User: The target is amicyanin from Rhodanobacter, and the binder is an antibody Fv.

Target sequence: MKKTMTLPNIRRYGMSCMTACLWLLSATFSVQASTPTQGVDISKMAFRPGDMTVKPGTKVTWTNRDQIPHTVTSKDKGGVLTSQGLDTGDSYSYTFTQPGDYVYFCTVHPFMIGVVHVRK

Starting design: VH: QVQLVQSGGGLVQPGGSLRVSCAASGFTLDDYVMDWVRQAPGKGFEWVGRSISYDDESTTEYAASVRGRFTISRHTSEDLLYLELNTVKTEDTAVYFCARGSFYLFGVDYPPNYSGIWGQGTMVTVSS VL: DIQMTQSPSSVSASVGDRVIITCRASQGIVYLLAWYQQKPGRAPRLLIYDADNLQSGVPSRFSGRGSGTEFTLTINSLQPEDFATYYCQQYLRTPLTFGGGTKVEIK

Folding the sequences together gives this model.
């Protein structure tokens, strides 16, 4: 899971040269908001929650809490979810940018089904 | 030929017990999630419960209407699925079907689907 | 729990008619819906899975449509063997739930 956090750049000029550097005071800091995140636990042979709704731009992180391996794999061919095997404590993340319904399952245990709804 | 063949059933008094059996033929029962579904006379279907695996009883699920009274189990070496109905009530009167659900483990049919293989049904009548 | 509401409860139709049956889910199930045919005294027969995929061996006059919460089964030219009761079923999660059924009867 990656979090992007941008701290403001601190400028010494603005405090030392107040009247001469109005352009230096108008040099604004960029504050980059963190990526929205949501978690899914994989436990007791299920995705928890098994059904979630998120906005475009949300990063979803699956974490395996079971003592057996699982995957997070799109049900539809060519789908975007393609995790490797997740051992206990392993995580897989995906950032959803396109609205739609994303049905996924565990390839080790195909009866385990989950859905992410991506809605504006 | 893939099929589910059911046996058991019949008449039982309220408060009594009965076992319904479901035999898998042409496939390995332990490769599949198995469901029990019932249909009261002239009514629609009600899901009764799901057996996911023979090796972890904690993964067996039951409908609220039967939880604590019914037990689902498997006999792995014989490819048999059981439904034990205990402390039965008149509202338990129904035809009971076993149905093959999704693959429990890796199988040839990806992605997962509800398989559509049903037993022929077994009538259970609860009457005093 | 996901409730499935099916309509109509019955249809009187003639051989050759087009029959449309509707199923509604109380919450979104994407496309995880099956259609069954049941004749009296028989087990249900799977017709359609994943909302619009025809099961092997089912005649092409049967078709399914829909996603989310609204689904339809269409029989395009009813045949004598199609007089039966039809059920939808969701399989997104347990408890598995069924529509109340639609009985298709000869007019």
């Amino acid at each position: 899971m990656k979090k992007t956090m941008t701290l403001p750049n601190i400028r010494r000029y603005g405090m030392s040269c107040m009247t001469a550097c109005l352009w230096l005071l108008s040099a604004t800091f960029s504050v980059q908001a963190s990526t929205p995140t949501q978690g899914v636990d994989i436990s007791k042979m299920a995705f928890r929650p098994g059904d979630m709704t998120v906005k475009p731009g949300t990063k979803v992180t699956w974490t395996n809490r079971d003592q057996i391996p699982h995957t997070v794999t799109s049900k539809d061919k060519g789908g975007v979810l393609t995790s490797q095997g997740l051992d206990t404590g392993d995580s897989y993340s995906y950032t959803f940018t396109q609205p739609g319904d994303y049905v996924y399952f565990c390839t080790v245990h195909p009866f385990m089904i989950g859905v992410v709804h991506v809605r504006k | 030929q893939v099929q589910l063949v059911q046996s058991g059933g019949g008449l039982v008094q309220p408060g009594g017990s009965l076992r319904v059996s479901c035999a898998a033929s042409g496939f390995t029962l332990d490769d599949y999630v198995m469901d029990w579904v019932r249909q009261a006379p002239g009514k629609g279907f009600e899901w009764v419960g799901r057996s996911i695996s023979y090796d972890d009883e904690s993964t067996t699920e039951y409908a609220a209407s039967v939880r604590g009274r019914f037990t689902i189990s498997r006999h792995t070496s014989e490819d048999l699925l059981y439904l034990e109905l205990n402390t039965v009530k008149t509202e338990d009167t129904a035809v009971y079907f076993c149905a093959r659900g999704s693959f429990y483990l890796f199988g040839v049919d990806y992605p997962p689907n509800y398989s559509g293989i049903w037993g022929q049904g077994t009538m259970v009548t609860v009457s005093s | 729990d996901i409730q499935m509401t099916q309509s109509p409860s019955s249809v009187s139709a003639s051989v050759g008619d087009r029959v449309i049956i509707t199923c509604r889910a109380s919450q979104g199930i994407v496309y995880l819906l099956a259609w069954y045919q049941q004749k009296p005294g028989r087990a249900p027969r799977l017709l359609i899975y994943d909302a619009d995929n025809l099961q092997s061996g089912v005649p092409s006059r049967f078709s399914g449509r829909g996603s989310g919460t609204e689904f339809t089964l269409t029989i395009n030219s009813l045949q004598p063997e199609d007089f039966a009761t039809y059920y939808c079923q969701q399989y997104l999660r347990t408890p598995l739930t069924f529509g109340g059924g639609t009985k298709v009867e000869i007019k």

What is the site like?

Advisor: It combines a hydrophobic patch, including strand residues V103, I113 and V115 and loop residues P110 and F111, with charged D51, K75 and D76. All structures and binding effects here are inferred by computation, not observed. Antibody residues are marked VH or VL and numbered sequentially along each chain; unmarked residues are the target's.

User: What does VL L92H do?

Advisor: It is predicted to be harmful, so the starting design remains the current lead. The CDR-L3 leucine grazes D51, I113 and V115, while the histidine design has no reliable pose. A polar ring may suit that partly hydrophobic spot less well.

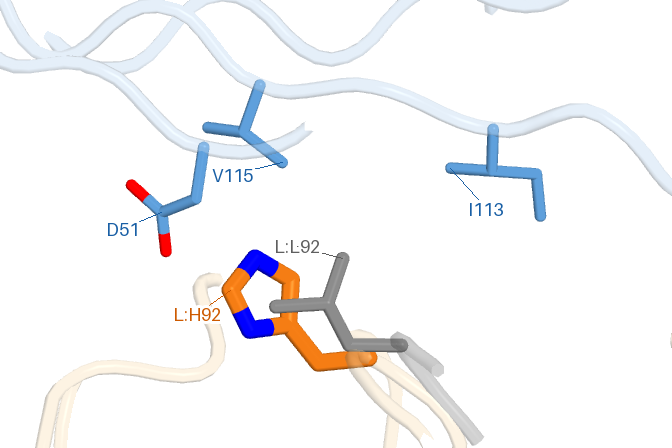
VL L92H is shown with the old side chain gray, the new one orange, and target D51, I113 and V115 blue. Throughout, dashed lines are the polar contacts of just the one model drawn; only those that persist from model to model count as bonds in the text.

User: And VH I52L with VL V30N?

Advisor: That design is a far poorer predicted binder and cannot be placed confidently. The CDR-H2 isoleucine rests against F111, and the CDR-L1 valine against D101, V103 and V115. Altered branching at the first or added polarity at the second could spoil the fit.

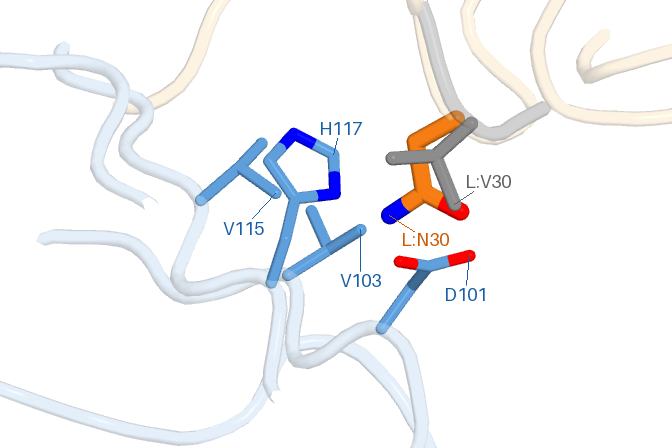
VL V30N is laid onto the earlier pose, beside target D101, V103, V115 and H117.

User: What about VL Y31L?

Advisor: The mutation is predicted to be harmful. This CDR-L1 tyrosine lies against K75, D76 and V103 and hydrogen-bonds to D76. Leucine offers neither the ring nor the hydroxyl, which may be why the pose becomes uncertain.

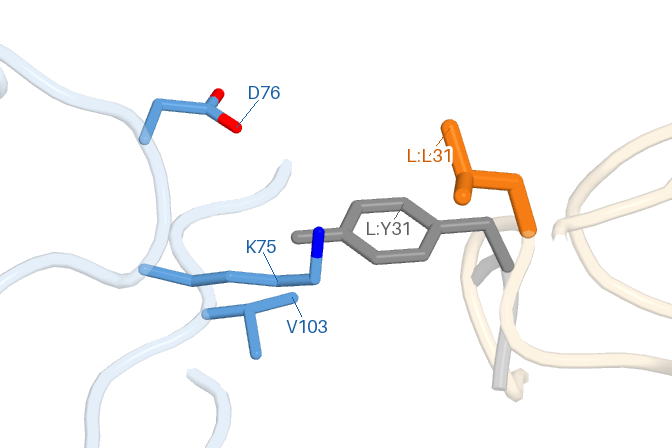
VL Y31L appears with target K75, D76 and V103.

User: How do VH Y110G and VH N113V fare?

Advisor: Together they are predicted to be helpful, and this design becomes the current lead. Both sit in CDR-H3. The tyrosine only skims F105 and P110, and glycine skims K75 and F105. Neither asparagine nor valine holds a lasting contact, so the contacts leave the gain unexplained.

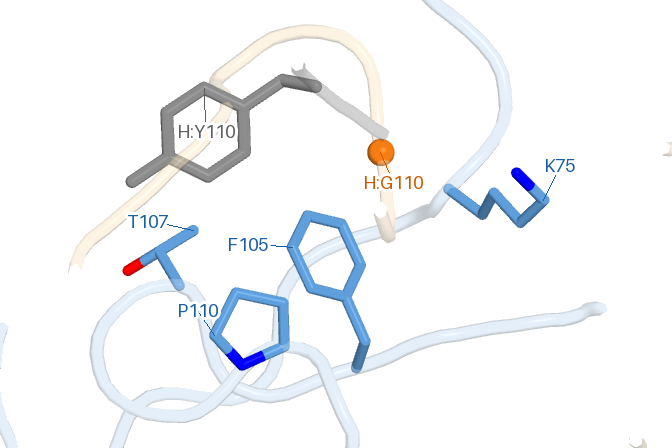
VH Y110G is shown with target K75, F105, T107 and P110.

User: What if that lead takes VH D55E, VH F103S and VL Y31E?

Advisor: Predicted binding is far poorer, with no dependable pose. In the lead, VH D55 in CDR-H2 has no stable contact, and VH F103 in CDR-H3 just brushes P110. Suspicion falls on VL Y31E, which swaps D76's hydrogen-bond partner for a like charge, though its effect isn't isolated.

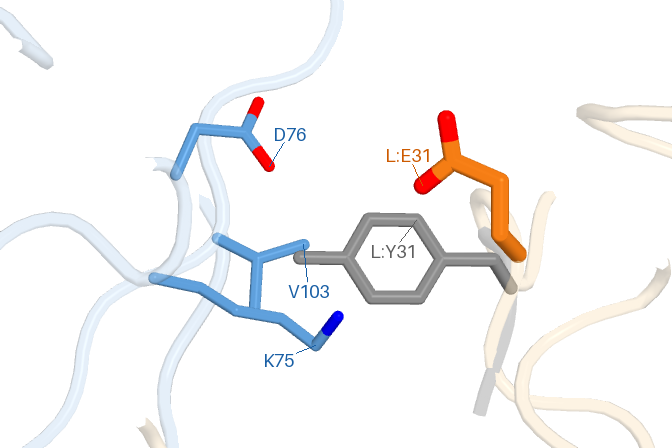
VL Y31E is drawn beside target K75, D76 and V103.

User: And VH V33P, VH E57L and VH F106D?

Advisor: They make a better predicted binder, and all carry forward. In CDR-H2, leucine reaches M45, D66 and I68, where glutamate holds nothing steadily; plausibly a nonpolar side chain suits M45 and I68 and avoids repelling D66. Proline in CDR-H1 keeps valine's contact with F111, while the CDR-H3 aspartate loses a backbone hydrogen bond to T107. VH I52 also gains M45, and VL R93 regains its starting salt bridge to D51. No single mutation can take the credit.

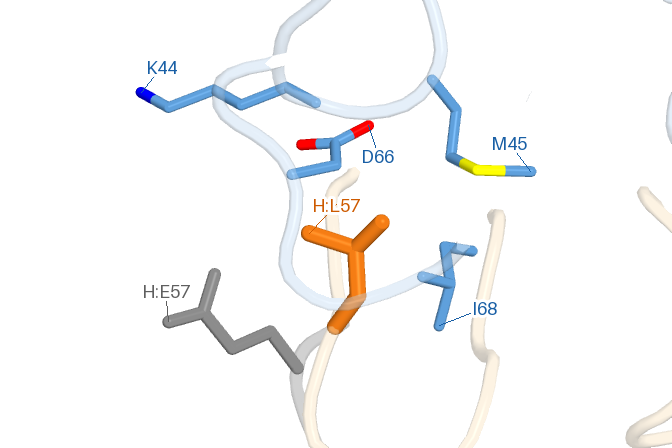
VH E57L is shown near target K44, M45, D66 and I68, with the old binder laid onto the new pose.

User: What does VH Y54M do?

Advisor: It is predicted to be helpful and joins the current lead. The CDR-H2 tyrosine lies against M45, I68 and H109, whereas methionine settles on F111. Its flexible, nonpolar chain may fit that ring well. VL L92 also gains contact with D51.

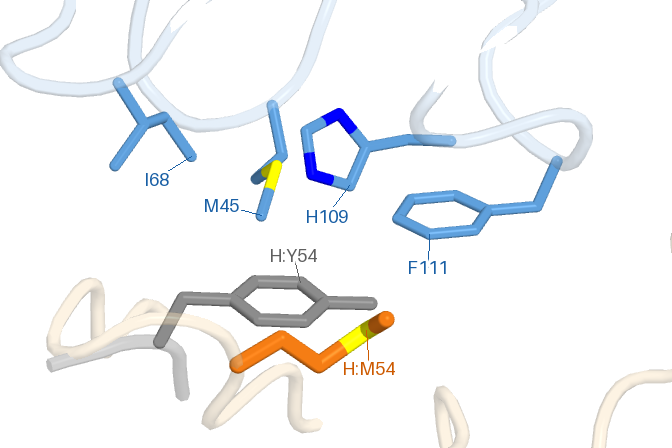
VH Y54M appears among target M45, I68, H109 and F111.

User: How about VL Y31M with VL D50T?

Advisor: The pair is predicted to be very harmful, leaving the pose unresolved. It removes both the tyrosine's hydrogen bond to D76 and the CDR-L2 aspartate's salt bridge to K75. These neighbouring polar links probably help position VL on that target loop.

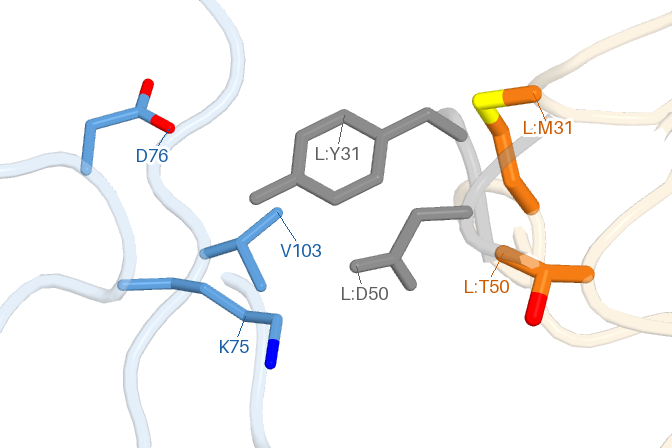
VL Y31M and VL D50T are shown with target K75, D76 and V103.

User: And VH F103L with VH P112S?

Advisor: They are predicted to be harmless, but bring no gain, so the lead stands. The phenylalanine's light touch on P110 and the proline's packing against I113 disappear, while VH Y104 picks up P110, perhaps compensating within CDR-H3.

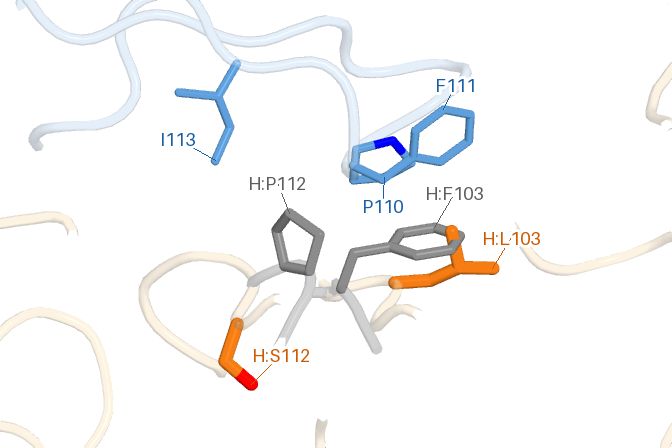
VH F103L and VH P112S appear with target P110, F111 and I113.

User: What happens with VH P33S and VL R93P?

Advisor: The result is a much poorer predicted binder. Serine still meets F111, but proline in CDR-L3 gives up the salt bridge to D51, and new VH Y104 contacts with T107 and P110 don't rescue the design. The lost charge pair is a likely cause, although serine's polarity or proline's backbone constraint could contribute.

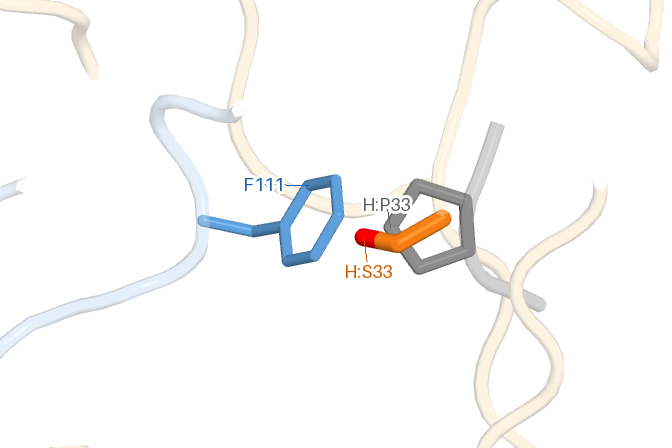
VH P33S is drawn beside target F111.

User: What about VL G28Y and VL L32I?

Advisor: This CDR-L1 pair is predicted to be harmful. Where glycine only grazes H117, tyrosine lies against D101 and H117 and hydrogen-bonds to D101. Isoleucine keeps leucine's partners, K75, V103 and I113. Elsewhere, VH M54 gains H109 and VL R93 packs against D51, but VL V30 loses V115 and VL L92 loses D51. The added contacts may come at the expense of the existing fit.

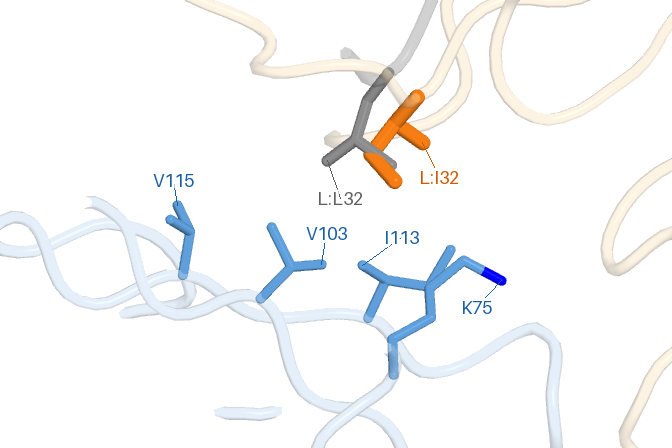
VL L32I is shown with target K75, V103, I113 and V115.

User: And VH P112L with VL L32Q?

Advisor: They give a far poorer predicted binder. Glutamine hydrogen-bonds to K75 but abandons V103 and I113, and the new VH leucine merely brushes P110 instead of covering I113. The pose shifts: VH P111 gains K75, while VH I52 loses M45, VL V30 loses V115 and VL L92 loses D51. A polar link seems a poor trade for this hydrophobic packing.

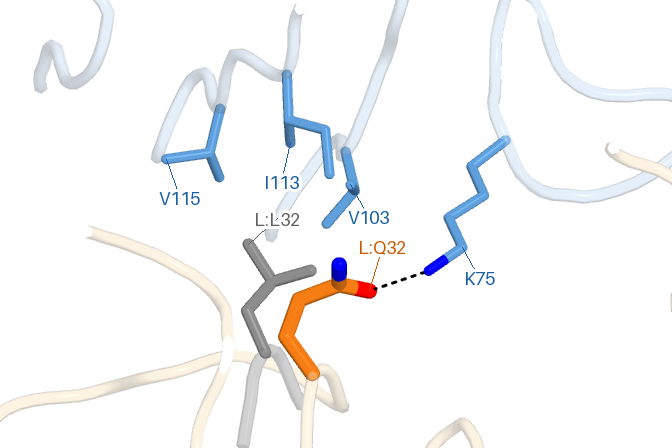
VL L32Q appears with target K75, V103, I113 and V115.

User: How do VH F103A, VH P112S and VL L96W fare?

Advisor: The combination is predicted to be helpful and becomes the current lead. Alanine drops the faint P110 contact, serine trades packing against I113 for light touches on P110, F111 and I113, and VH P111 gains K75. Neither residue at VL 96, in CDR-L3, steadily meets the target. Since serine brings no gain alongside VH F103L, the alanine or tryptophan may help indirectly, perhaps by shaping the loops.

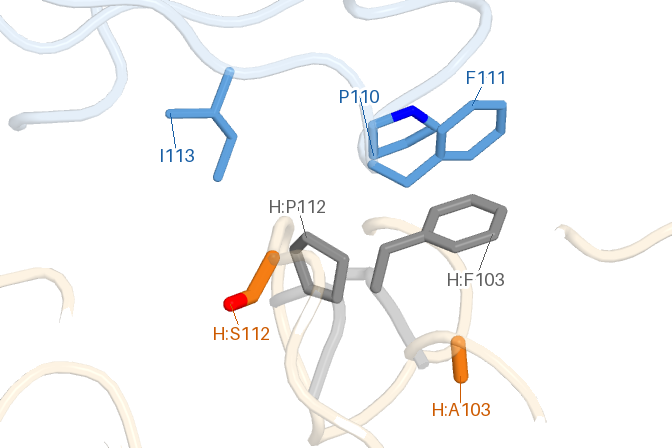
VH P112S and VH F103A are drawn with target P110, F111 and I113.

User: What about VH Y104F with VL L32I?

Advisor: That is a poorer predicted binder. Phenylalanine only skims P110, where the CDR-H3 tyrosine packs, and isoleucine meets K75 and V103 instead of V103 and I113. VH P111 loses K75, and VL L92 loses D51. Both designs containing VL L32I fall behind, suggesting that branching near the backbone fits badly, though it never appears alone.

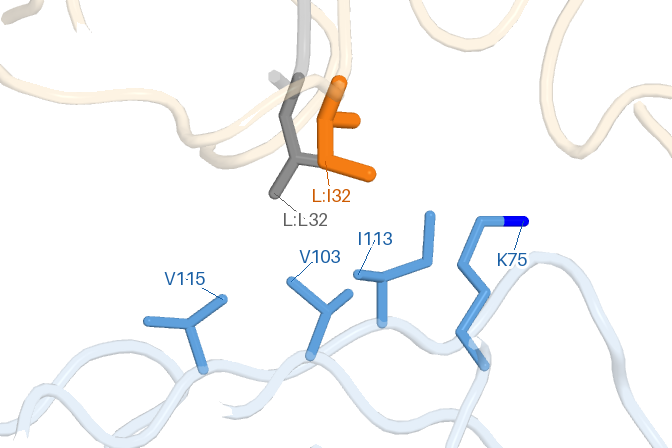
VL L32I is drawn beside target K75, V103, I113 and V115.

User: And VH L57N, VH Y104R and VH S112K?

Advisor: These are predicted to be very harmful. Asparagine just reaches I68, where leucine covers K44, D66 and I68, and VH D55 loses I68. Arginine and lysine keep none of their predecessors' contacts around P110. Polar and charged side chains probably suit these largely nonpolar surfaces poorly.

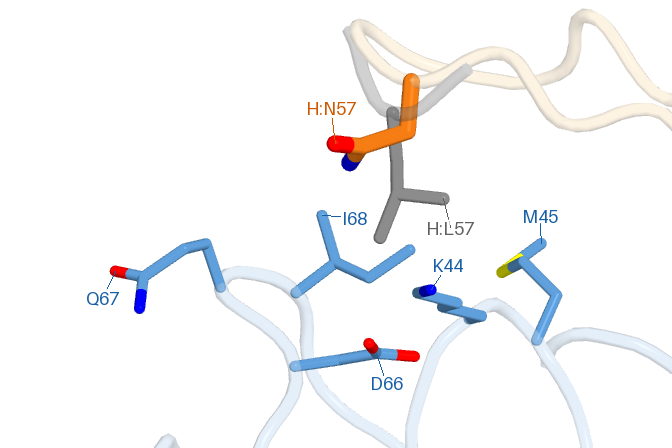
VH L57N appears with target K44, M45, D66, Q67 and I68.

User: Which design is best overall?

Advisor: The current lead, a far better predicted binder than the start, with a confidently modelled interface. It carries VH V33P, Y54M, E57L, F103A, F106D, Y110G, P112S and N113V, plus VL L96W.

Final design: VH: QVQLVQSGGGLVQPGGSLRVSCAASGFTLDDYPMDWVRQAPGKGFEWVGRSISMDDLSTTEYAASVRGRFTISRHTSEDLLYLELNTVKTEDTAVYFCARGSAYLDGVDGPSVYSGIWGQGTMVTVSS VL: DIQMTQSPSSVSASVGDRVIITCRASQGIVYLLAWYQQKPGRAPRLLIYDADNLQSGVPSRFSGRGSGTEFTLTINSLQPEDFATYYCQQYLRTPWTFGGGTKVEIK

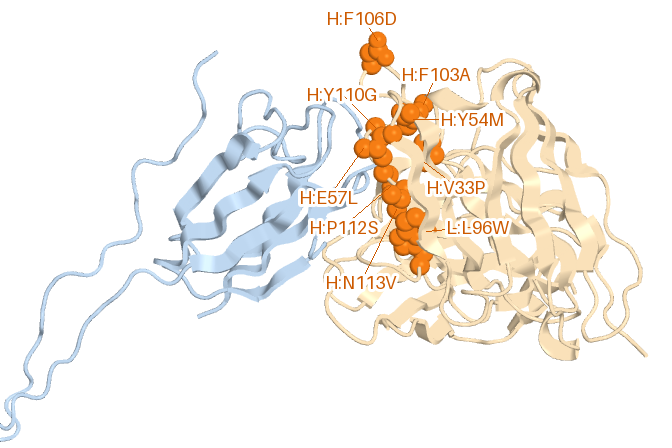
The whole complex shows the target pale blue, the binder pale orange, and side chains that differ from the start as orange spheres.

User: So what does this target want from a binder?

Advisor: The predictions favor nonpolar coverage supported by matched polar contacts. VH P33, I52, M54 and V113 gather around target F111, VH L57 reaches target I68, and VH Y104 and P111 cover target P110. Aliphatic VL V30, L32 and L92 lie on the strands. The polar links are VL Y31's hydrogen bond to target D76 and salt bridges from VL D50 to target K75 and VL R93 to target D51.

They favor keeping tyrosine at VL 31 and leucine at VL 92, and choosing methionine at VH 54; the other preferences rest on combined mutations. They disfavor breaking the salt bridges, making the packing residues polar, or adding contacts that displace existing ones.